Side-chain swaps in a nanobody against a Micromonosporaceae flavin reductase

The starting design is a 125-residue nanobody (VHH) with no settled position on its target: the model cannot place it reliably. The target is a flavin reductase from Micromonosporaceae, possibly just one domain of it. All structures and binding effects here are computed, and none is measured.

Target sequence: MTRPHAPRRPHTPMRPSFRCRSCGAEWPCSPARLALLQLYEQDRPGLMIYLAAQLTRALQDLPTVHPTLLAGRIVYWVPRRPAP

Starting nanobody: DVQLVESGGGLVQPGGSLRLSCAASGFTISDYVMGWFRQAPGKEREFIGAIVVALNMAYYAISERGRFTISRDNSKNTLYLQMNSLRPEDTAVYYCAAYDIETVPGVRAEFADYWGQGTLVTVSS

Here is the predicted structure of the unmutated complex.
Amino acid sequence: MTRPHAPRRPHTPMRPSFRCRSCGAEWPCSPARLALLQLYEQDRPGLMIYLAAQLTRALQDLPTVHPTLLAGRIVYWVPRRPAP
Amino acid sequence: DVQLVESGGGLVQPGGSLRLSCAASGFTISDYVMGWFRQAPGKEREFIGAIVVALNMAYYAISERGRFTISRDNSKNTLYLQMNSLRPEDTAVYYCAAYDIETVPGVRAEFADYWGQGTLVTVSS
Repeated sequence: MTRPHAPRRPHTPMRPSFRCRSCGAEWPCSPARLALLQLYEQDRPGLMIYLAAQLTRALQDLPTVHPTLLAGRIVYWVPRRPAP
Repeated sequence: DVQLVESGGGLVQPGGSLRLSCAASGFTISDYVMGWFRQAPGKEREFIGAIVVALNMAYYAISERGRFTISRDNSKNTLYLQMNSLRPEDTAVYYCAAYDIETVPGVRAEFADYWGQGTLVTVSS
């Protein structure tokens, strides 16, 4: 078995609503945010690419939402790096 | 049927250049994140870089920065990897991969939905 069983309800966005397919909250939901931060713990540029890809979809799906609000929701929730 | 087909591999001398192609069928690459990987004999598959096709926004592994460039041609549904200043250490089978980010949360090798069969690049004098 080369692929482990995935979670029954992954916390990824449904289209076109951009709500979480698992919990129904606006994506990214709290569990998605935690999972993404853990998955990309040592790869912040990779996280930003993934979120940029999702933002392009959100812009297409939610044309009535102001783009700065979508950018805040999809990308800018990511915590700043700790100061040196 | 979804298919990714790499081409453009071959024998090249050190310091040379190659451009690899990854032709996609069965889906539109502009809807995906696409990646390039390689696997040298006896080693694990290594990430080279990825591109958000719709934005033409590429990200590279730090070790490959400056020598490799990812690009695409949406009209041909094709992804490219330009490799310059090739070294014997670049000898590997090169793979492209596609990520449907509706079903997976990232662009790591374990999350790729589709893989090509690979194209061999040999860098030798």

Residues are numbered sequentially along each chain, without an antibody numbering scheme. Every swap is in the binder, and each trial is compared with the parent sequence, meaning the best design so far.

1. Leu55→Asp in CDR2 and Glu102→Asp in CDR3 change two residues with no assignable partners. By the model's reckoning, this variant is a weaker binder than the parent sequence. One swap adds a charge and the other shortens an acid, but without a reliable pose, contacts cannot explain the result.

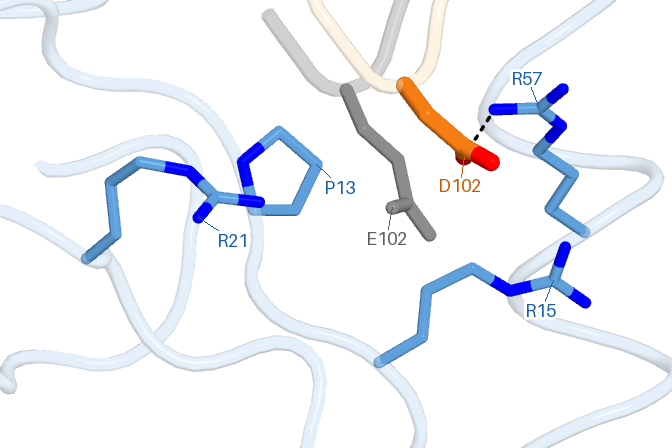
Glu102→Asp near target Arg15 and Arg57, with the old side chain gray, the new one orange and target residues blue. Here and below, any dashes link polar atoms that lie close in one sampled model; the text counts only contacts that most of the models share.

2. Ala58→Ile in CDR2 and Ile101→Tyr in CDR3 enlarge two side chains, again with no known contacts. Carrying both, the binder is predicted to bind less well than the parent sequence. Its placement stays uncertain, and the two effects cannot be separated.

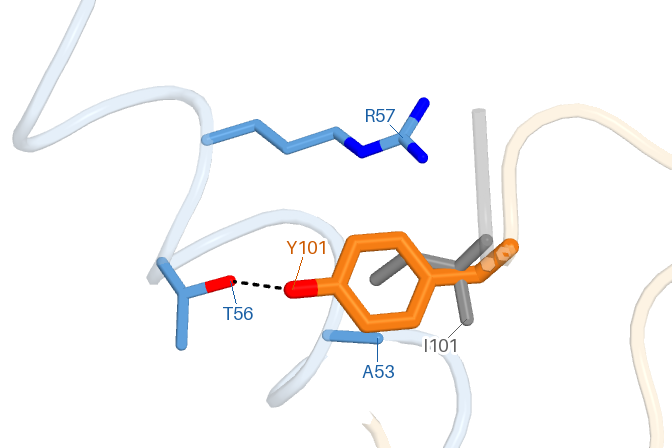
Ile101→Tyr in an overlay with target Ala53, Thr56 and Arg57.

3. Leu55→His puts a polar ring in place of an aliphatic side chain. Introducing it is expected to lower binding. No dependable pose emerges, though the result hints that this position prefers a hydrophobic residue.

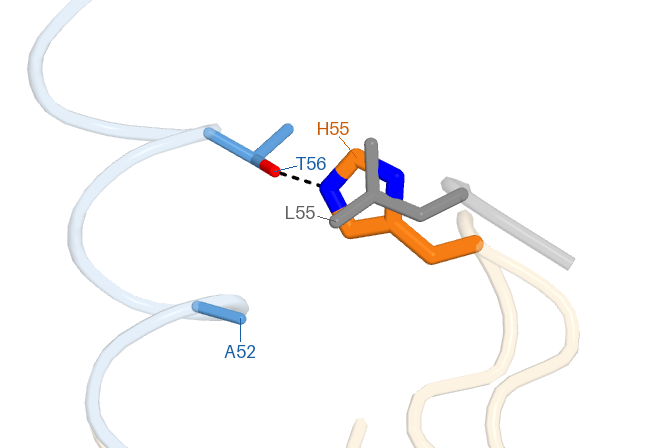
Leu55→His beside target Ala52 and Thr56.

4. Asp100→Glu and Gly106→Phe lengthen an acid and replace a flexible glycine in CDR3. The model suggests that the pair hinders recognition of the target. The loop may tolerate the extra bulk poorly, but there are no trustworthy contacts to check that against.

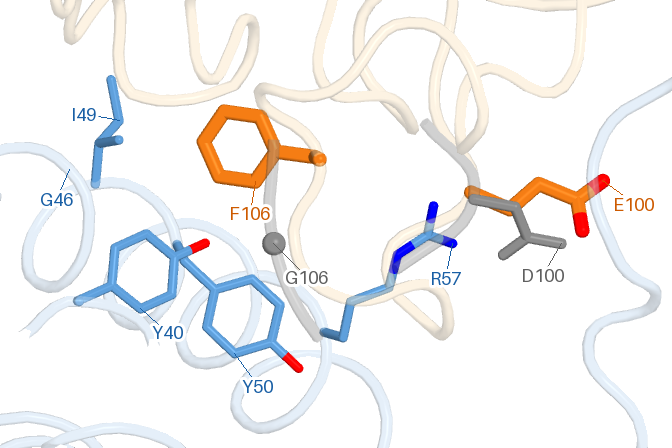
Gly106→Phe and Asp100→Glu with target Tyr40, Ile49, Tyr50 and Arg57.

5. Ala58→Tyr and Ala112→Tyr add an aromatic ring each to CDR2 and CDR3. Taken as a pair, they appear to disfavor binding in the model. The nanobody still has no defined site, so the cause is unclear.

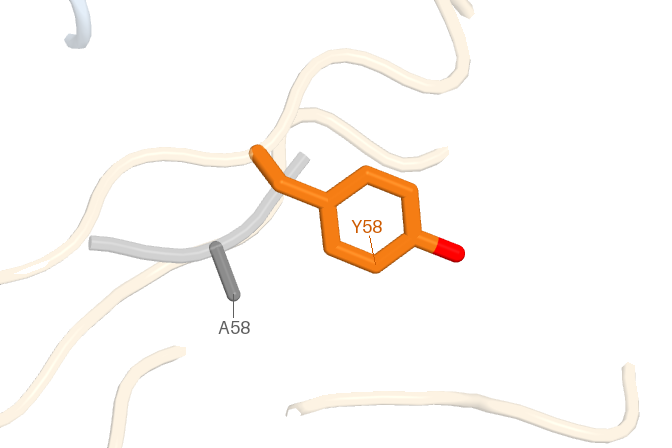
Ala58→Tyr, with no target residue close enough to draw.

6. Ala58→Tyr now comes with Glu102→Arg and Val104→Pro, which reverse a charge and restrict the backbone in CDR3. The variant is computed to be a weaker binder than the parent sequence, and its pose remains unresolved. All three variants with a larger residue 58 have fared worse, but none tests that change alone.

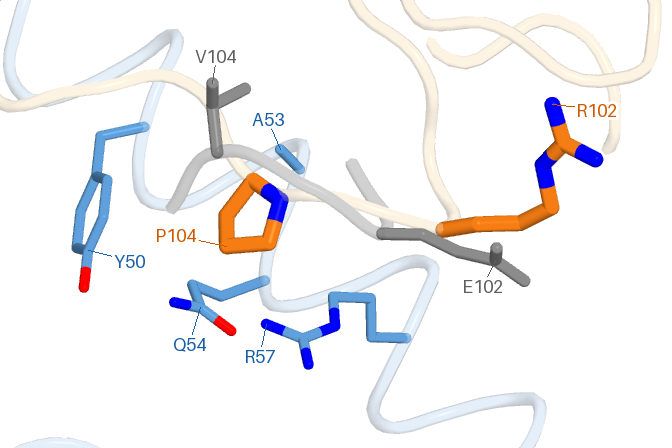
Glu102→Arg and Val104→Pro in an overlay with target Tyr50, Ala53, Gln54 and Arg57.

7. Glu102→Asp alone keeps the charge and removes one methylene. With this swap, predicted binding is about unchanged and the placement still uncertain, so the parent sequence stays. By inference, Leu55→Asp is the likelier cause of the loss in trial 1, which agrees with the histidine result.

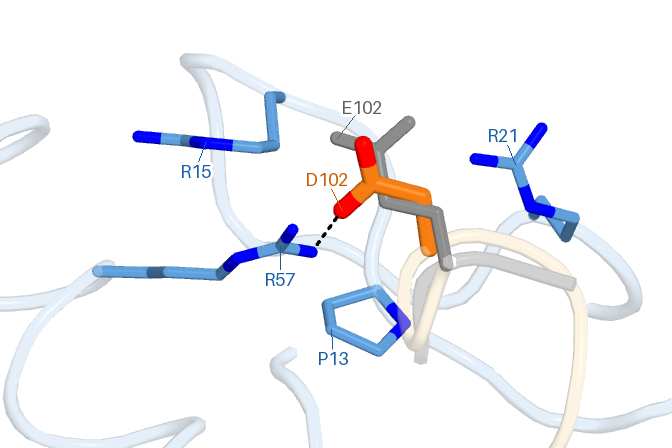
Glu102→Asp with target Pro13, Arg15, Arg21 and Arg57.

8. Glu102→Thr and Pro105→Gln remove a charge and a backbone restraint from the still unplaced CDR3. Introducing them is predicted to raise binding greatly, and this becomes the parent sequence. The nanobody now has a defined pose, with backbone hydrogen bonds linking Thr102 to target Arg57 and Gln105 to target Tyr40. A freer loop may reach these partners more easily, although this trial alone cannot divide the credit.

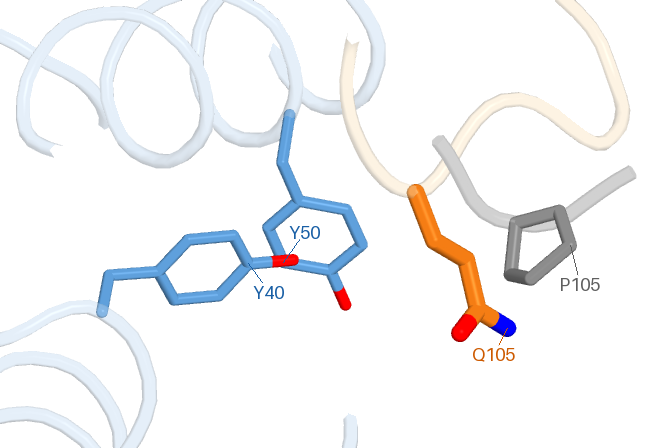
Pro105→Gln in an overlay with target Tyr40 and Tyr50.

9. Thr102→Glu restores the original acid at the position that has a backbone hydrogen bond to target Arg57. The model suggests that this enhances recognition, and the swap is kept. Glu102 retains that bond and adds salt bridges to target Arg15 and Arg57, while binder Met57 gains contact with target Val75. Pairing an acid with two arginines plausibly explains the gain. The new parent sequence differs from the start only by Pro105→Gln, so that swap is enough to establish the pose.

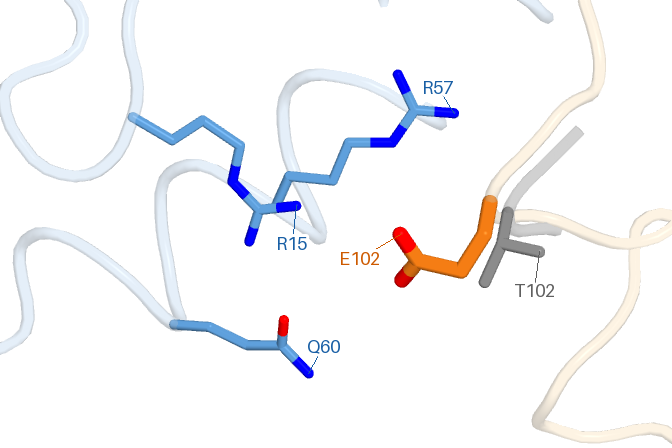
Thr102→Glu beside target Arg15, Arg57 and Gln60.

10. Ile101→Thr, Val104→Ala and Gln105→Arg come together. Ile101 rests against target Ala53 and Thr56 and has a backbone hydrogen bond to target Arg57; Val104 only grazes that helix, and Gln105 bonds to target Tyr40. As a set, the swaps appear to disfavor modelled binding strongly. The defined pose is lost. Reduced hydrophobic packing at 101 is one possible cause, and added positive charge against an arginine-rich target is another.

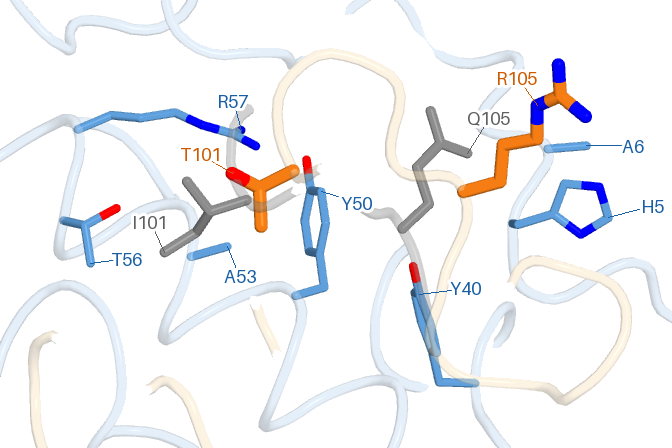
Ile101→Thr and Gln105→Arg in an overlay with target Tyr40, Tyr50, Ala53, Thr56 and Arg57.

11. Leu55→Asp, Glu102→Pro and Gln105→Leu alter, respectively, the packing against the target's own Leu55 and Thr56, the two salt bridges, and the residue bonded to target Tyr40. By the model's reckoning, this is a far weaker binder than the parent sequence. It cannot be placed reliably. Putting an acid on a hydrophobic patch and taking one away from the arginines could both contribute.

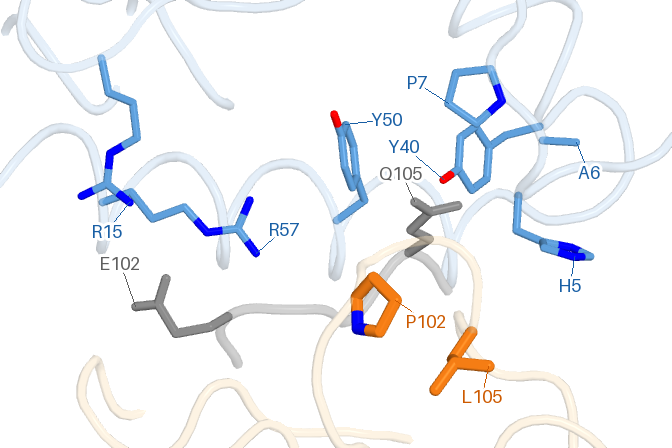
Gln105→Leu and Glu102→Pro in an overlay with target Arg15, Tyr40, Tyr50 and Arg57.

12. Gln105→Ser shortens the residue that has a backbone hydrogen bond to target Tyr40. Carrying serine, the binder is impaired in predicted binding. The bond survives, but binder Phe47 loses contact with target Pro45, and binder Met57 with target Val75. The side chain may therefore influence how the whole nanobody sits, in a way the local contacts do not explain.

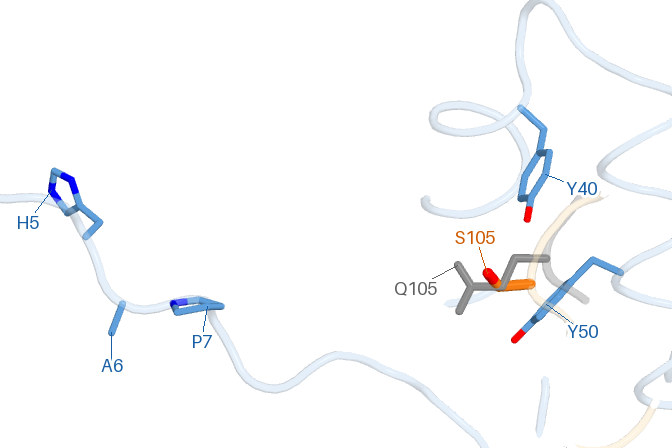
Gln105→Ser with target His5, Ala6, Pro7, Tyr40 and Tyr50.

13. Thr28→Asn changes a CDR1 residue with no consistent target partner. Introducing it is expected to leave binding about intact, and it is not carried forward. Asn28 finds no partner either, which probably accounts for the indifference. The contact between binder Met57 and target Val75 disappears here too, so its loss alone seems to cost little.

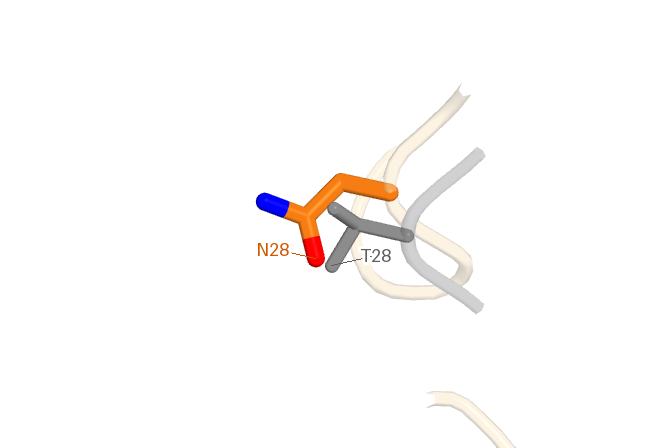
Thr28→Asn, with no target residue near enough to show.

14. Glu102→Met, Thr103→Ile and Gly106→Lys replace the salt-bridging acid and two residues that merely brush target Arg57 and Gly46, respectively. The model suggests that the combination severely hinders recognition. No clear pose remains. Methionine cannot form the salt bridges, and lysine may fit poorly where glycine sat, but neither is tested separately.

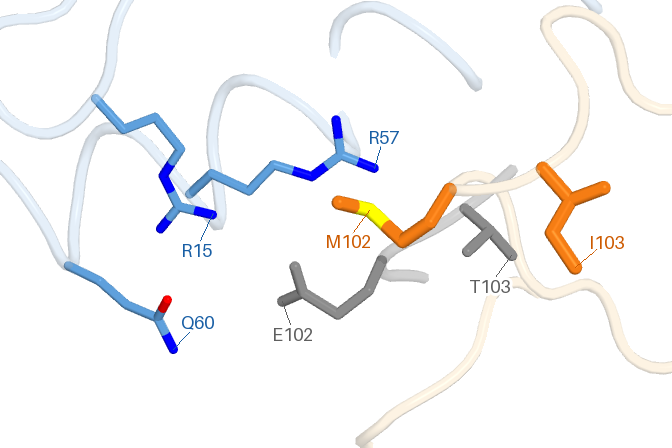
Glu102→Met and Thr103→Ile in an overlay with target Arg15, Arg57 and Gln60.

15. Glu102→Ala removes the acid facing target Arg15 and Arg57, while Val104→Ile enlarges a residue that skims target Ile49, Tyr50, Ala53 and Arg57. Together they appear to disfavor computed binding heavily. Ile104 now packs against target Ala53 and binder Ile101 against target Arg57, but Ala102 hardly reaches that arginine, and binder Phe47, Leu55 and Met57 each lose a contact. The new packing probably cannot make up for the missing salt bridges and the losses elsewhere.

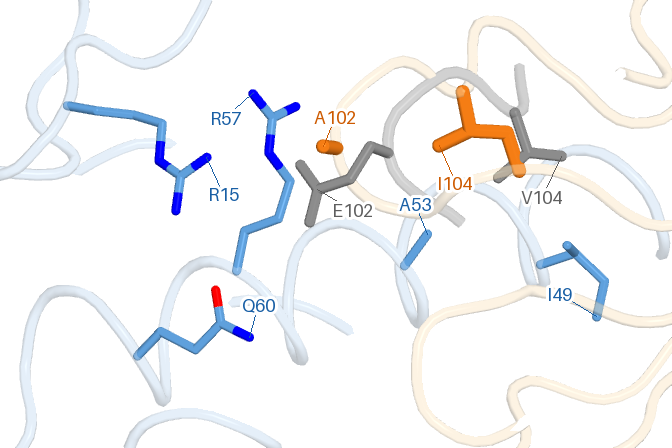
Glu102→Ala and Val104→Ile with target Arg15, Ile49, Ala53 and Arg57.

16. Val52→Leu, Val104→Pro and Phe111→Asp change a CDR2 residue lying against target Ala52, the lightly engaged CDR3 valine, and a residue with no steady partner. The variant is predicted to be a much weaker binder than the parent sequence, and its placement becomes uncertain. Leucine might crowd the target helix, or proline might distort CDR3; there are no contacts to decide between them.

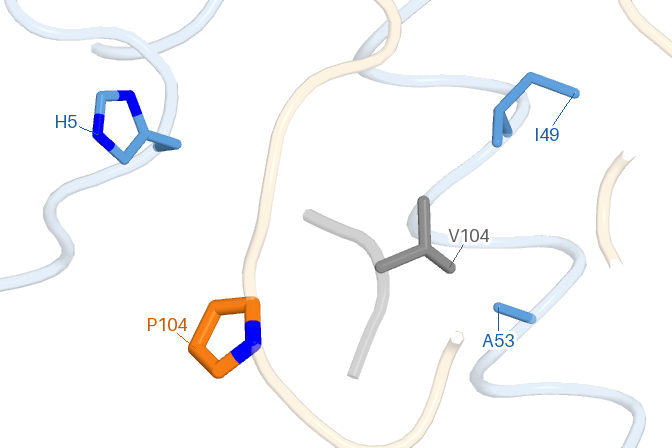
Val104→Pro in an overlay with target His5, Ile49 and Ala53.

17. Leu55→Lys, Tyr59→Pro and Gly106→Ala span CDR2 and CDR3. Binder Leu55 meets target Leu55 and Thr56, Tyr59 covers target Pro45, Met48 and Ile49, and Gly106 just reaches target Gly46. With all three swaps, the binder is badly impaired in modelled binding and has no reliable pose. A likely contributor is lost hydrophobic coverage, and proline may also disturb the strand around position 59.

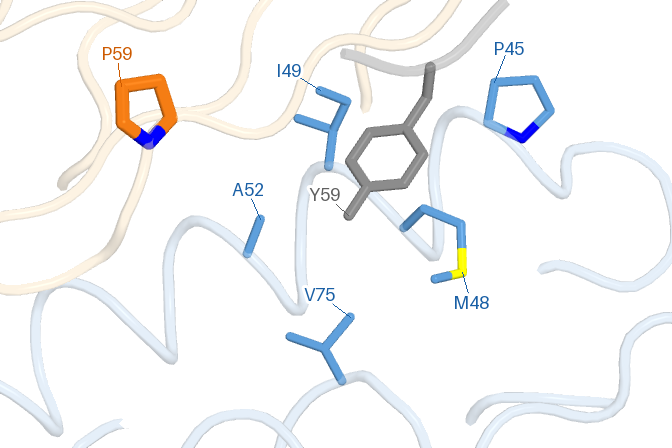
Tyr59→Pro in an overlay with target Pro45, Met48 and Ile49.

18. Thr103→Arg, Gln105→Pro and Phe111→Glu all fall in CDR3. Thr103 lightly touches target Arg57, Gln105 has its backbone bond to target Tyr40, and Phe111 has no consistent contact. Introducing the three is predicted to raise binding, and they are kept. The pose shifts: Arg103 lies against target Ile49 and Ala53, Pro105 meets target Tyr50, and Glu111 has no steady partner. Binder Val33 moves from target Ile49 to Ala52 and Ala53, binder Phe47 gains target Ile49 as binder Tyr59 loses it, and binder Leu55 leaves target Thr56. Arginine's long aliphatic stem and proline's ring may cover the helix better, but no swap can take sole credit.

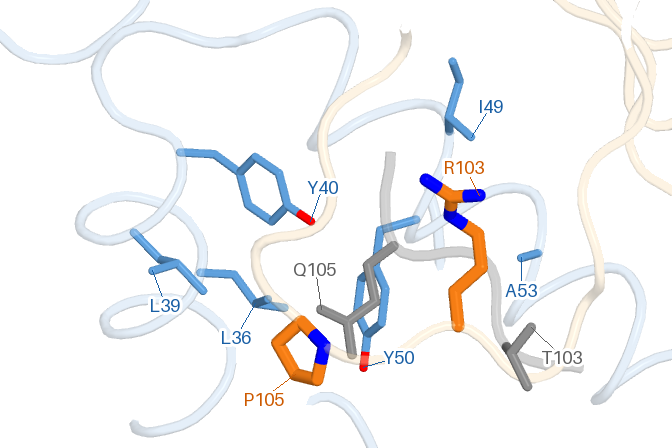
Gln105→Pro and Thr103→Arg in an overlay with target Tyr40, Ile49, Tyr50 and Ala53.

The design from trial 18 is the best overall, with a confidently modelled interface and far better predicted binding than the start.

Final nanobody: DVQLVESGGGLVQPGGSLRLSCAASGFTISDYVMGWFRQAPGKEREFIGAIVVALNMAYYAISERGRFTISRDNSKNTLYLQMNSLRPEDTAVYYCAAYDIERVPGVRAEEADYWGQGTLVTVSS

Because Glu102 and Pro105 have both reverted, it differs from the start only by Thr103→Arg and Phe111→Glu. Gln105, which first establishes a pose, is dispensable once those two are present.

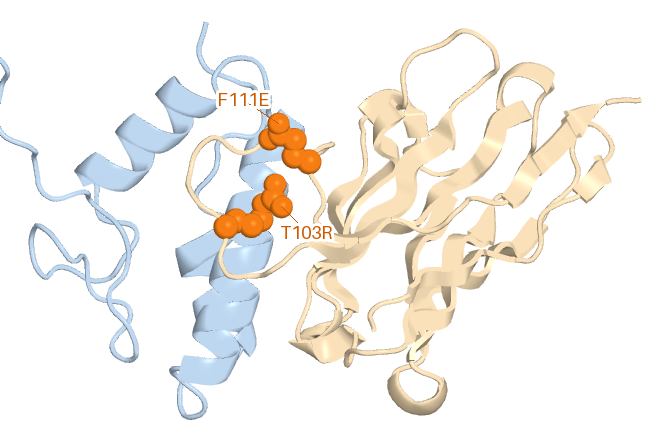
The whole final complex, with the target pale blue, the binder pale orange and the side chains that differ from the start as orange spheres.

The predictions favor a binder that lays a largely hydrophobic surface along the target helix from Pro45 to Leu59. Binder Phe47, Ala50, Tyr99 and Arg103 surround target Ile49, while the branched aliphatic side chains of binder Val33, Val52 and Ile101 cover target Ala52 and Ala53. CDR2 extends the patch, with Leu55 against target Leu59 and Pro67, Met57 against target Leu55, Val75 and Tyr76, and aromatic Tyr59 against target Met48.

Among the polar contacts, the best-supported preference is glutamate at binder position 102, which ends up paired with target Arg15. The rest of CDR3 appears to need a shape that reaches target Tyr40 and Tyr50. In the final model, binder Gly106 and Val107 make backbone hydrogen bonds to the former, and binder Pro105 rests on the latter.

The predictions argue against polar or charged residues at binder position 55 and against removing the acid at 102. Replacing binder Tyr59, Ile101 or Gly106, or enlarging Ala58, also looks risky, though that evidence comes only from combined swaps. Binder Glu110 remains close to target Asp43, a possible repulsion that no trial tests.